# Changing a helical minibinder against a Marinovum algicola nuclease

A lone tyrosine sits in a loop beside an arginine-rich helix on this nuclease from Marinovum algicola. A 74-residue minibinder lays two helices across that surface. All structures and effects on binding described here are computed, not measured.

Target: MNARKTILMTALTLCAGLPVAAAETLRGEIWAYVHPDDGYAEALDSVRVADQRVRLANIDNVQMSDRDARRALRAIDNSIGGKPAVCRITHIDGKGRLNGTCKIGQWDVGDILVKAGYAFHR

Starting binder: SSEDEEFEKRMQRMMQQLQEMFEEFMKSMEESGGPEGKLTPSQQSMLEEFLLMFDIFLEQLKEYLREKEEEKKS

This is the structural model for those sequences.
């Protein structure tokens, strides 16, 4: 089978009008998200898995100084960084960012951040 | 300074979370232990989560202390 037939069969399924729950799953080592263009506090709602930013959809940021946020990001990297994680992507927001939830084993990373005092549950 | 005060409040809240997690684990141990003194899968999960959170607490404290030591040298 060639790629055109595979694409066409997928498109026909969608055109049949059946609700298709498309879930994208990212697997890889989890790291704190750090980017030169983002402030440290803004970065706390996100992680990096499979070399992509995942904004954690189940949390919101707390107010904290850049220094506190830098400590938090380093603590995350030094504690959970490099562990295998699985992220389920739920949507792409208006800024083009992947949004979803991530787990290390059975633990939700958003829950970990809330318990650490870095975030609130949404 | 106010930044030190905010850090201390955050660490105190995190300590409260750690205490609550440990108390929940101890309550589980009091209500039912696993066979032959082993932890149940649920108790093992509680302990692993506690240790992860405690590690995050320690890493944040270590970074704060490093920053304070560097401020003294400058």
């Amino acid at each position: 089978m060639n790629a055109r037939k595979t694409i066409l069969m997928t498109a026909l399924t969608l055109c049949a009008g059946l609700p298709v729950a498309a879930a994208e799953t990212l697997r890889g080592e989890i790291w704190a998200y750090v980017h030169p263009d983002d402030g440290y506090a803004e970065a706390l709602d996100s992680v990096r898995v499979a070399d992509q930013r995942v904004r954690l959809a189940n949390i919101d940021n707390v107010q904290m100084s850049d220094r506190d946020a830098r400590r938090a990001l380093r603590a995350i990297d030094n504690s959970i960084g490099g562990k295998p994680a699985v992220c389920r992507i739920t949507h792409i927001d208006g800024k083009g960012r992947l949004n979803g939830t991530c787990k290390i084993g059975q633990w939700d990373v958003g829950d970990i951040l809330v318990k650490a005092g870095y975030a609130f549950h949404r | 300074s106010s930044e030190d005060e905010e850090f201390e409040k955050r660490m105190q809240r995190m300590m409260q979370q750690l205490q609550e997690m440990f108390e929940e684990f101890m309550k589980s141990m009091e209500e039912s232990g696993g066979p032959e003194g082993k932890l149940t899968p649920s108790q093992q999960s509680m302990l692993e989560e506690f240790l992860l959170m405690f590690d995050i607490f320690l890493e944040q404290l270590k970074e704060y202390l490093r920053e304070k030591e560097e401020e003294k040298k400058s």

The binder's first helix passes the target's M64, D68 and that tyrosine, Y118. Its second runs from the target's W107 and I112 to the arginines R67, R71 and R74.

## Step 1: M21→L + E67→R

This pair ranks far worse than the start, with no reliable pose. Binder M21 has no steady contact to lose, but E67 forms a salt bridge with target R71. An arginine there probably repels the target's arginines. The starting design stays.

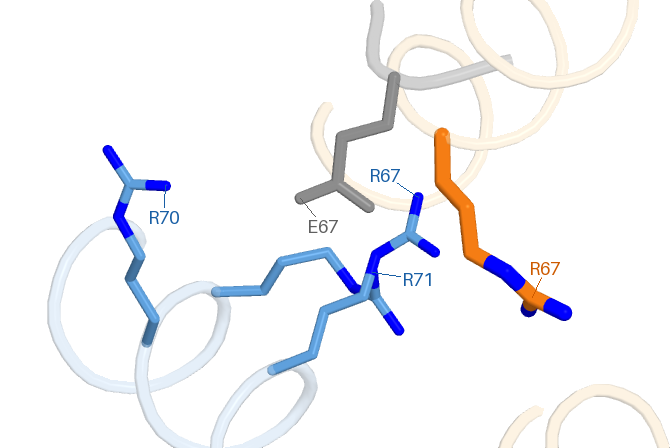
E67→R near target R67, R70 and R71, with the old side chain gray, the new one orange and target residues blue. Here and below, any dashes link polar atoms that lie close in one sampled model; the text goes by what most predictions agree on, which may be fewer bonds.

## Step 2: E3→D + R10→W

Computed binding goes up, and both changes are kept. On the first helix, D3 pairs with target R67 and R71, where E3 reaches only R67. W10 gives up the arginine's salt bridge to target D68 and packing on M64, stays against Y118, and moves a backbone hydrogen bond from G117 to A116. Either change could supply the gain.

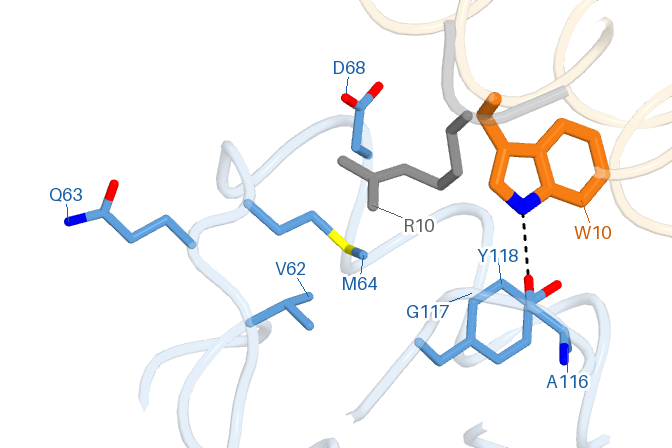
R10→W among target M64, D68, A116, G117 and Y118.

## Step 3: E6→Q + E67→Q

Removing these two charges is predicted to impair binding severely. Q6 relieves a like-charge encounter with target D68, but Q67 offers target R71 only a hydrogen bond in place of a salt bridge. Position 67 seems to need its negative charge.

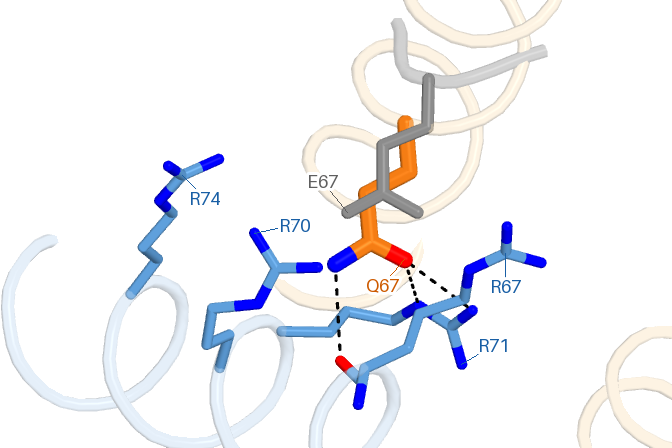
E67→Q beside target R67, R70, R71 and R74.

## Step 4: D3→E + I56→Q

The variant is far inferior by the score and lacks a dependable pose. Binder I56, midway along the second helix, rests against target Y118, so a polar amide may suit this spot poorly. Replacing D3 also puts its two salt bridges at risk.

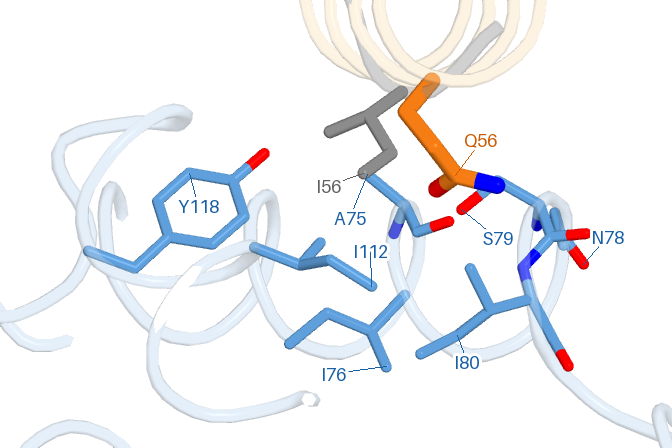
I56→Q, overlaid on the earlier design's pose, near target I76, I80, I112 and Y118.

## Step 5: E49→R + E71→P

These changes rank far worse than the best design so far, and the binder's placement becomes uncertain. Both remove acids that form salt bridges, E49 with target K115 and E71 with target R67. Proline may also disrupt the end of the second helix.

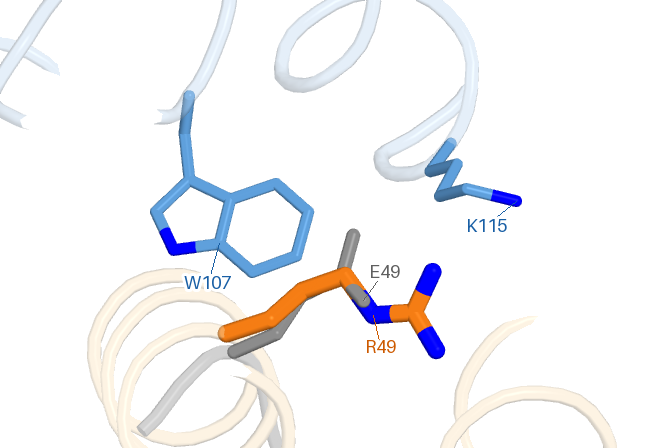
E49→R next to target W107 and K115.

## Step 6: M14→H + R66→H

Computed binding goes down with the two histidines. Binder H14 keeps methionine's contact with target A116 and adds a hydrogen bond to its backbone, while H66 removes a positive charge near target R74. Both look helpful, so the contacts leave the loss unexplained.

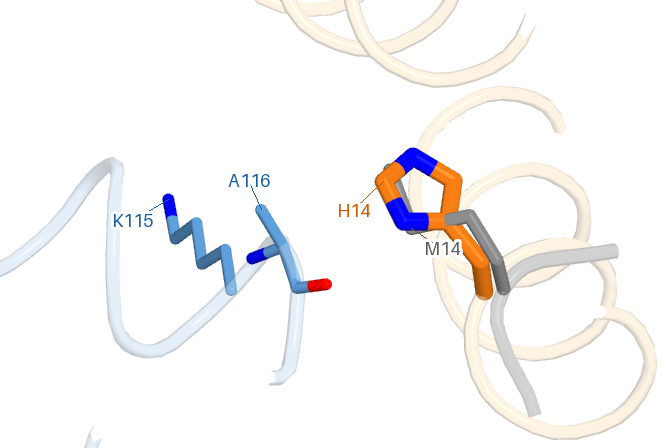
M14→H by target K115 and A116.

## Step 7: D3→Y + E59→S

This combination is predicted to diminish binding sharply. Y3 lies against target R67, D68 and R71 and hydrogen-bonds to R71, but cannot replace aspartate's salt bridges. The small S59 retains only target A75, where glutamate also reaches N78 and S79. Lost charge and lost reach may both contribute.

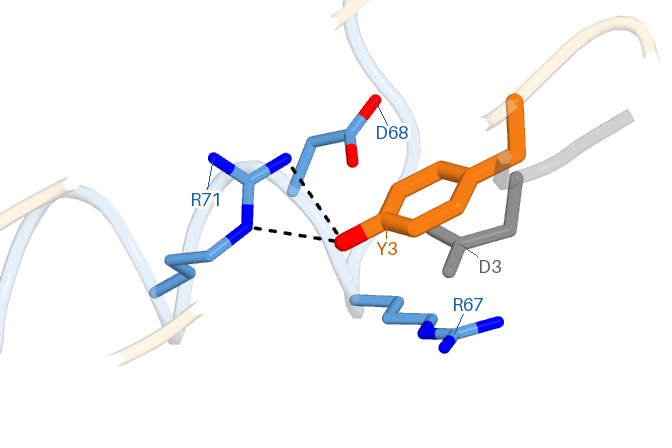
D3→Y facing target R67, D68 and R71.

## Step 8: D3→E + Q60→M

The result ranks worse. E3 keeps the salt bridge to target R67 but loses the one to R71. M60, on the second helix, adds packing against target A72 and A75 yet gives up glutamine's hydrogen bond to Y118. The extra nonpolar contact apparently cannot repay the polar losses.

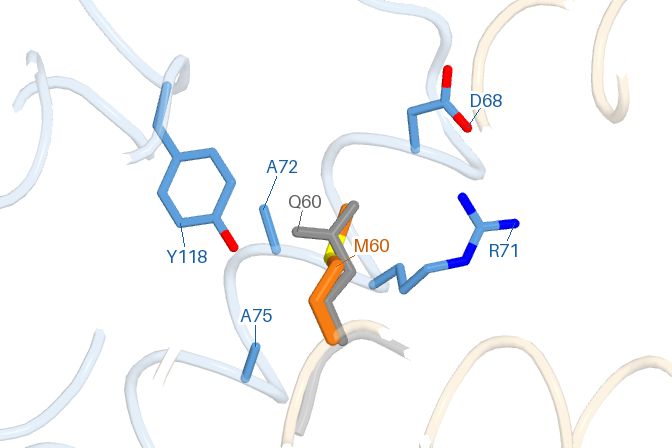
Q60→M amid target R71, A72, A75 and Y118.

## Step 9: F7→M + M14→T

Computed binding falls steeply. On the first helix, F7 rests on target R71 and M14 on target A116, whereas their smaller replacements only graze these partners. The helix probably needs the bulk to reach the target.

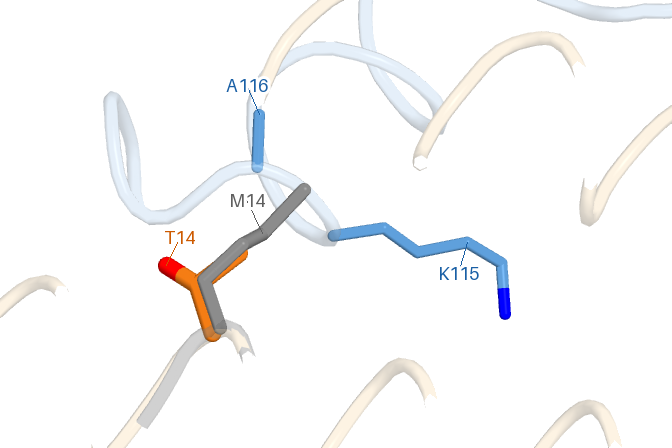
M14→T opposite target K115 and A116.

## Step 10: E49→F + E67→D

This pair is superior by the score and joins D3 and W10 in the best design so far. F49 trades a salt bridge to target K115 for broader packing, adding I112 to W107 and K115, a setting that plausibly suits an aromatic ring. Further along the helix, D67 pairs with target R70 as well as R71.

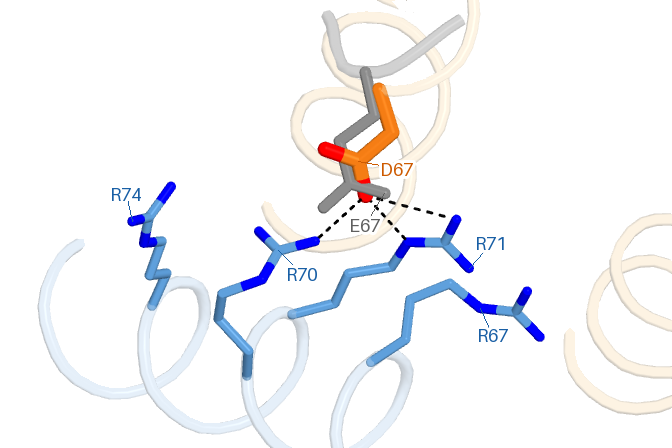
E67→D alongside target R67, R70, R71 and R74.

## Step 11: E48→K + D67→E

Together these are predicted to impair binding. Binder K48 touches target W107 just as glutamate does, and E67 even adds a salt bridge to target R67. The contacts do not explain the decline, though reversing the charge at 48 or lengthening the acid at 67 could carry a cost.

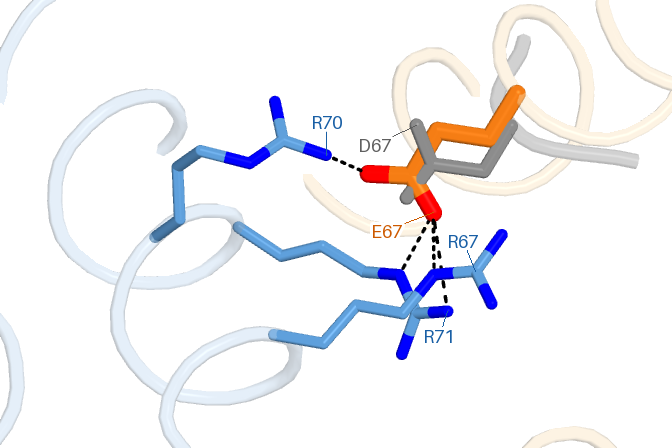
D67→E with target R67, R70 and R71.

## Step 12: E6→L + E59→K

The design ranks much worse. L6 drops the negative charge near target D68 and hardly meets that residue. K59 preserves packing on target A75 and N78 and hydrogen-bonds to the N78 backbone. With little contact lost, one possible cause is a less negative binder facing an arginine-rich helix.

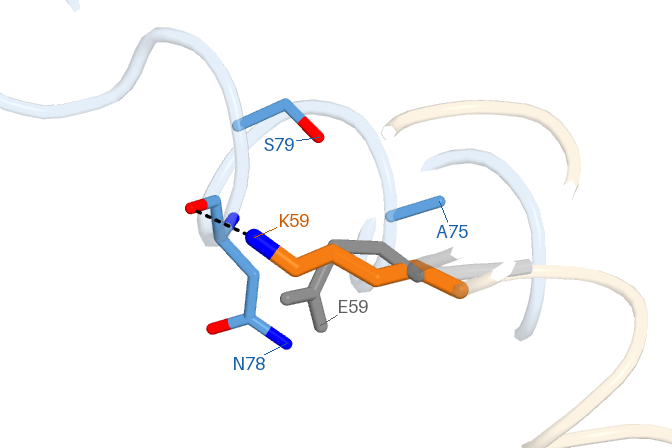
E59→K near target A75, N78 and S79.

## Step 13: W10→R + Q60→Y

These changes are predicted to boost binding, and both carry forward. Restored R10 exchanges tryptophan's hydrogen bond to the target's A116 backbone for one to G117, regains the D68 salt bridge and packs on M64 and Y118. Y60 shifts glutamine's hydrogen bond from target Y118 to D68 and lies against D68, R71 and Y118. Unlike methionine, tyrosine offers both bulk and a polar tip, which may be what this spot needs.

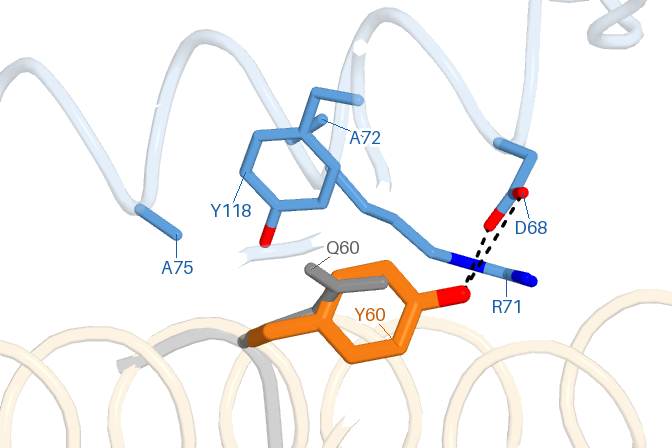
Q60→Y among target D68, R71, A72, A75 and Y118.

## Step 14: E63→R + E71→V

Computed binding drops heavily, and no pose can be trusted. Two acids on the second helix disappear: E63, paired with target R70, and E71, paired with target R67. The new arginine would also face target R71 and R74, making repulsion likely.

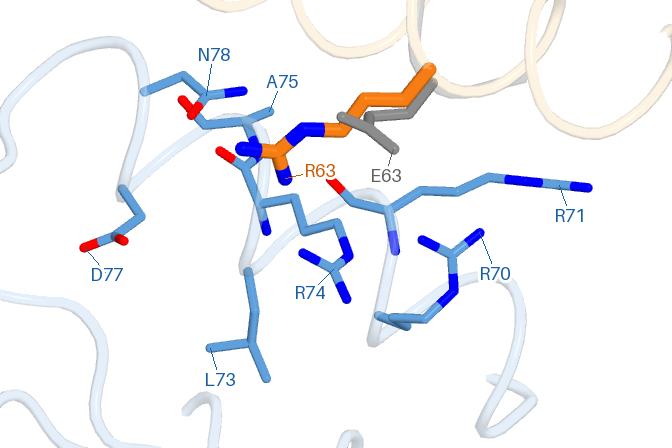
E63→R, overlaid on the earlier design's pose, near target R70, R71 and R74.

## Step 15: R10→V + F49→R

This variant is inferior by the score. Short V10 only brushes target D68 and Y118, losing arginine's salt bridge and hydrogen bond. R49 holds on to target W107 but leaves I112 and K115. Both helices lose contacts, so either change may be responsible.

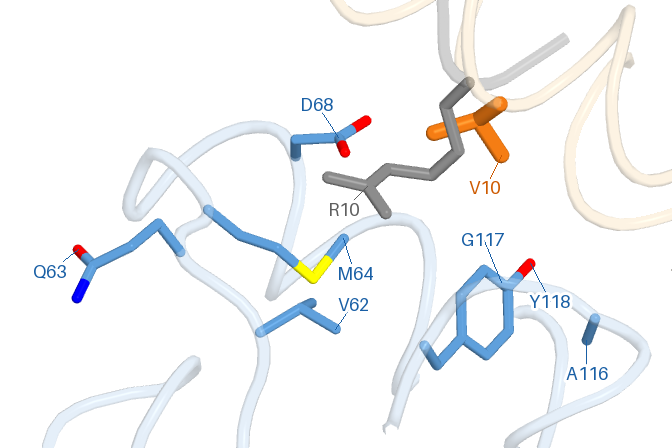
R10→V beside target M64, D68, G117 and Y118.

## Step 16: S45→N + D55→S

Computed binding is essentially unchanged, and neither change is kept. Where binder S45 scarcely reaches target W107, asparagine hydrogen-bonds to it and packs against it and Q106. S55 preserves aspartate's hydrogen bond to target S79, suggesting that this contact needs no charge.

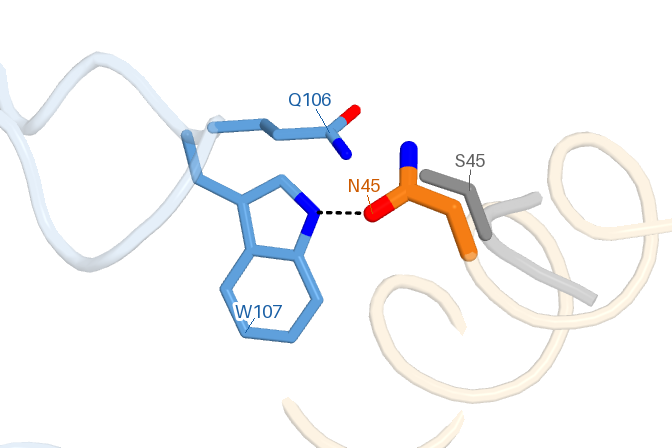
S45→N by target Q106 and W107.

## Step 17: S45→N + F57→Y

The pair ranks about level with the best design so far, which stays. N45 again hydrogen-bonds to target W107, while neither ring at binder position 57 makes steady contact. The extra bond at the edge of the site seems to add little.

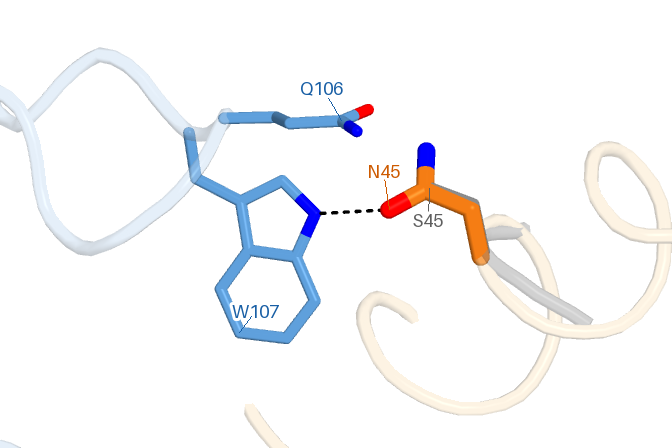
S45→N next to target Q106 and W107.

## Step 18: M53→I + E59→H

Predicted binding holds about steady, and these changes are not adopted. I53 keeps methionine's packing on target I112 and K115 but loses A116. H59 still covers target A75 and N78, with its hydrogen bond moving from N78 to S79. An acid therefore appears dispensable at 59.

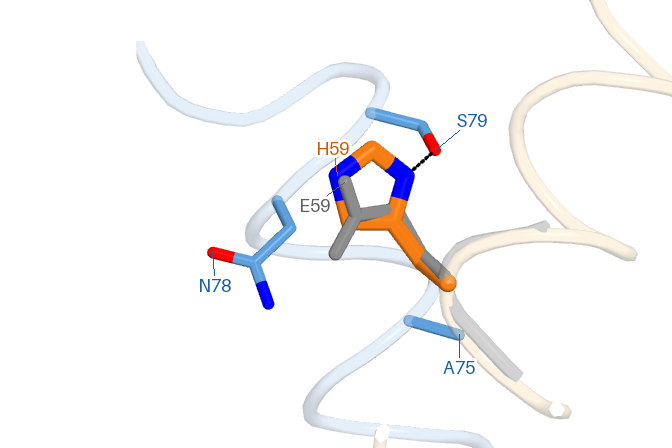
E59→H facing target A75, N78 and S79.

## The final design

The best design overall comes from step 13 and ranks far better than the start, with a confidently predicted interface. It carries E3→D + E49→F + Q60→Y + E67→D, with arginine back at position 10.

Final binder: SSDDEEFEKRMQRMMQQLQEMFEEFMKSMEESGGPEGKLTPSQQSMLEFFLLMFDIFLEYLKEYLRDKEEEKKS

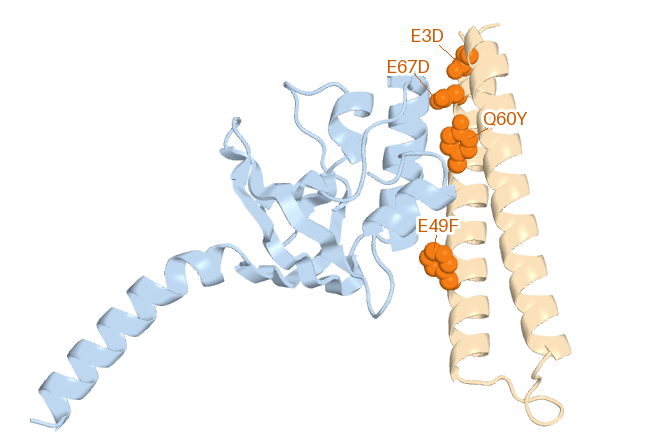
The final complex, with the target pale blue, the binder pale orange and side chains that differ from the start as orange spheres.

## What this target wants from a binder

Because the changes come in pairs, individual preferences are inferences. The predictions favor acids facing the target's R67, R70 and R71: aspartate at binder positions 3 and 67, and glutamate at 63 and 71. Around target D68 and Y118, they favor large side chains that both pack and hydrogen-bond, such as binder R10 and Y60.

Elsewhere they favor nonpolar bulk: binder F49 and L52 against target W107 and I112, methionine or isoleucine at 53 beside I112 and K115, I56 against Y118, and F7 and M14 retained on the first helix. Binder positions 45, 55 and 57 appear tolerant, and 59 seems to accept histidine.

The changes to avoid, by these predictions, are neutral or positive replacements for the acids facing the arginines, arginine at 49, glutamine at 56, serine or lysine at 59, and smaller side chains at 7, 10 and 14.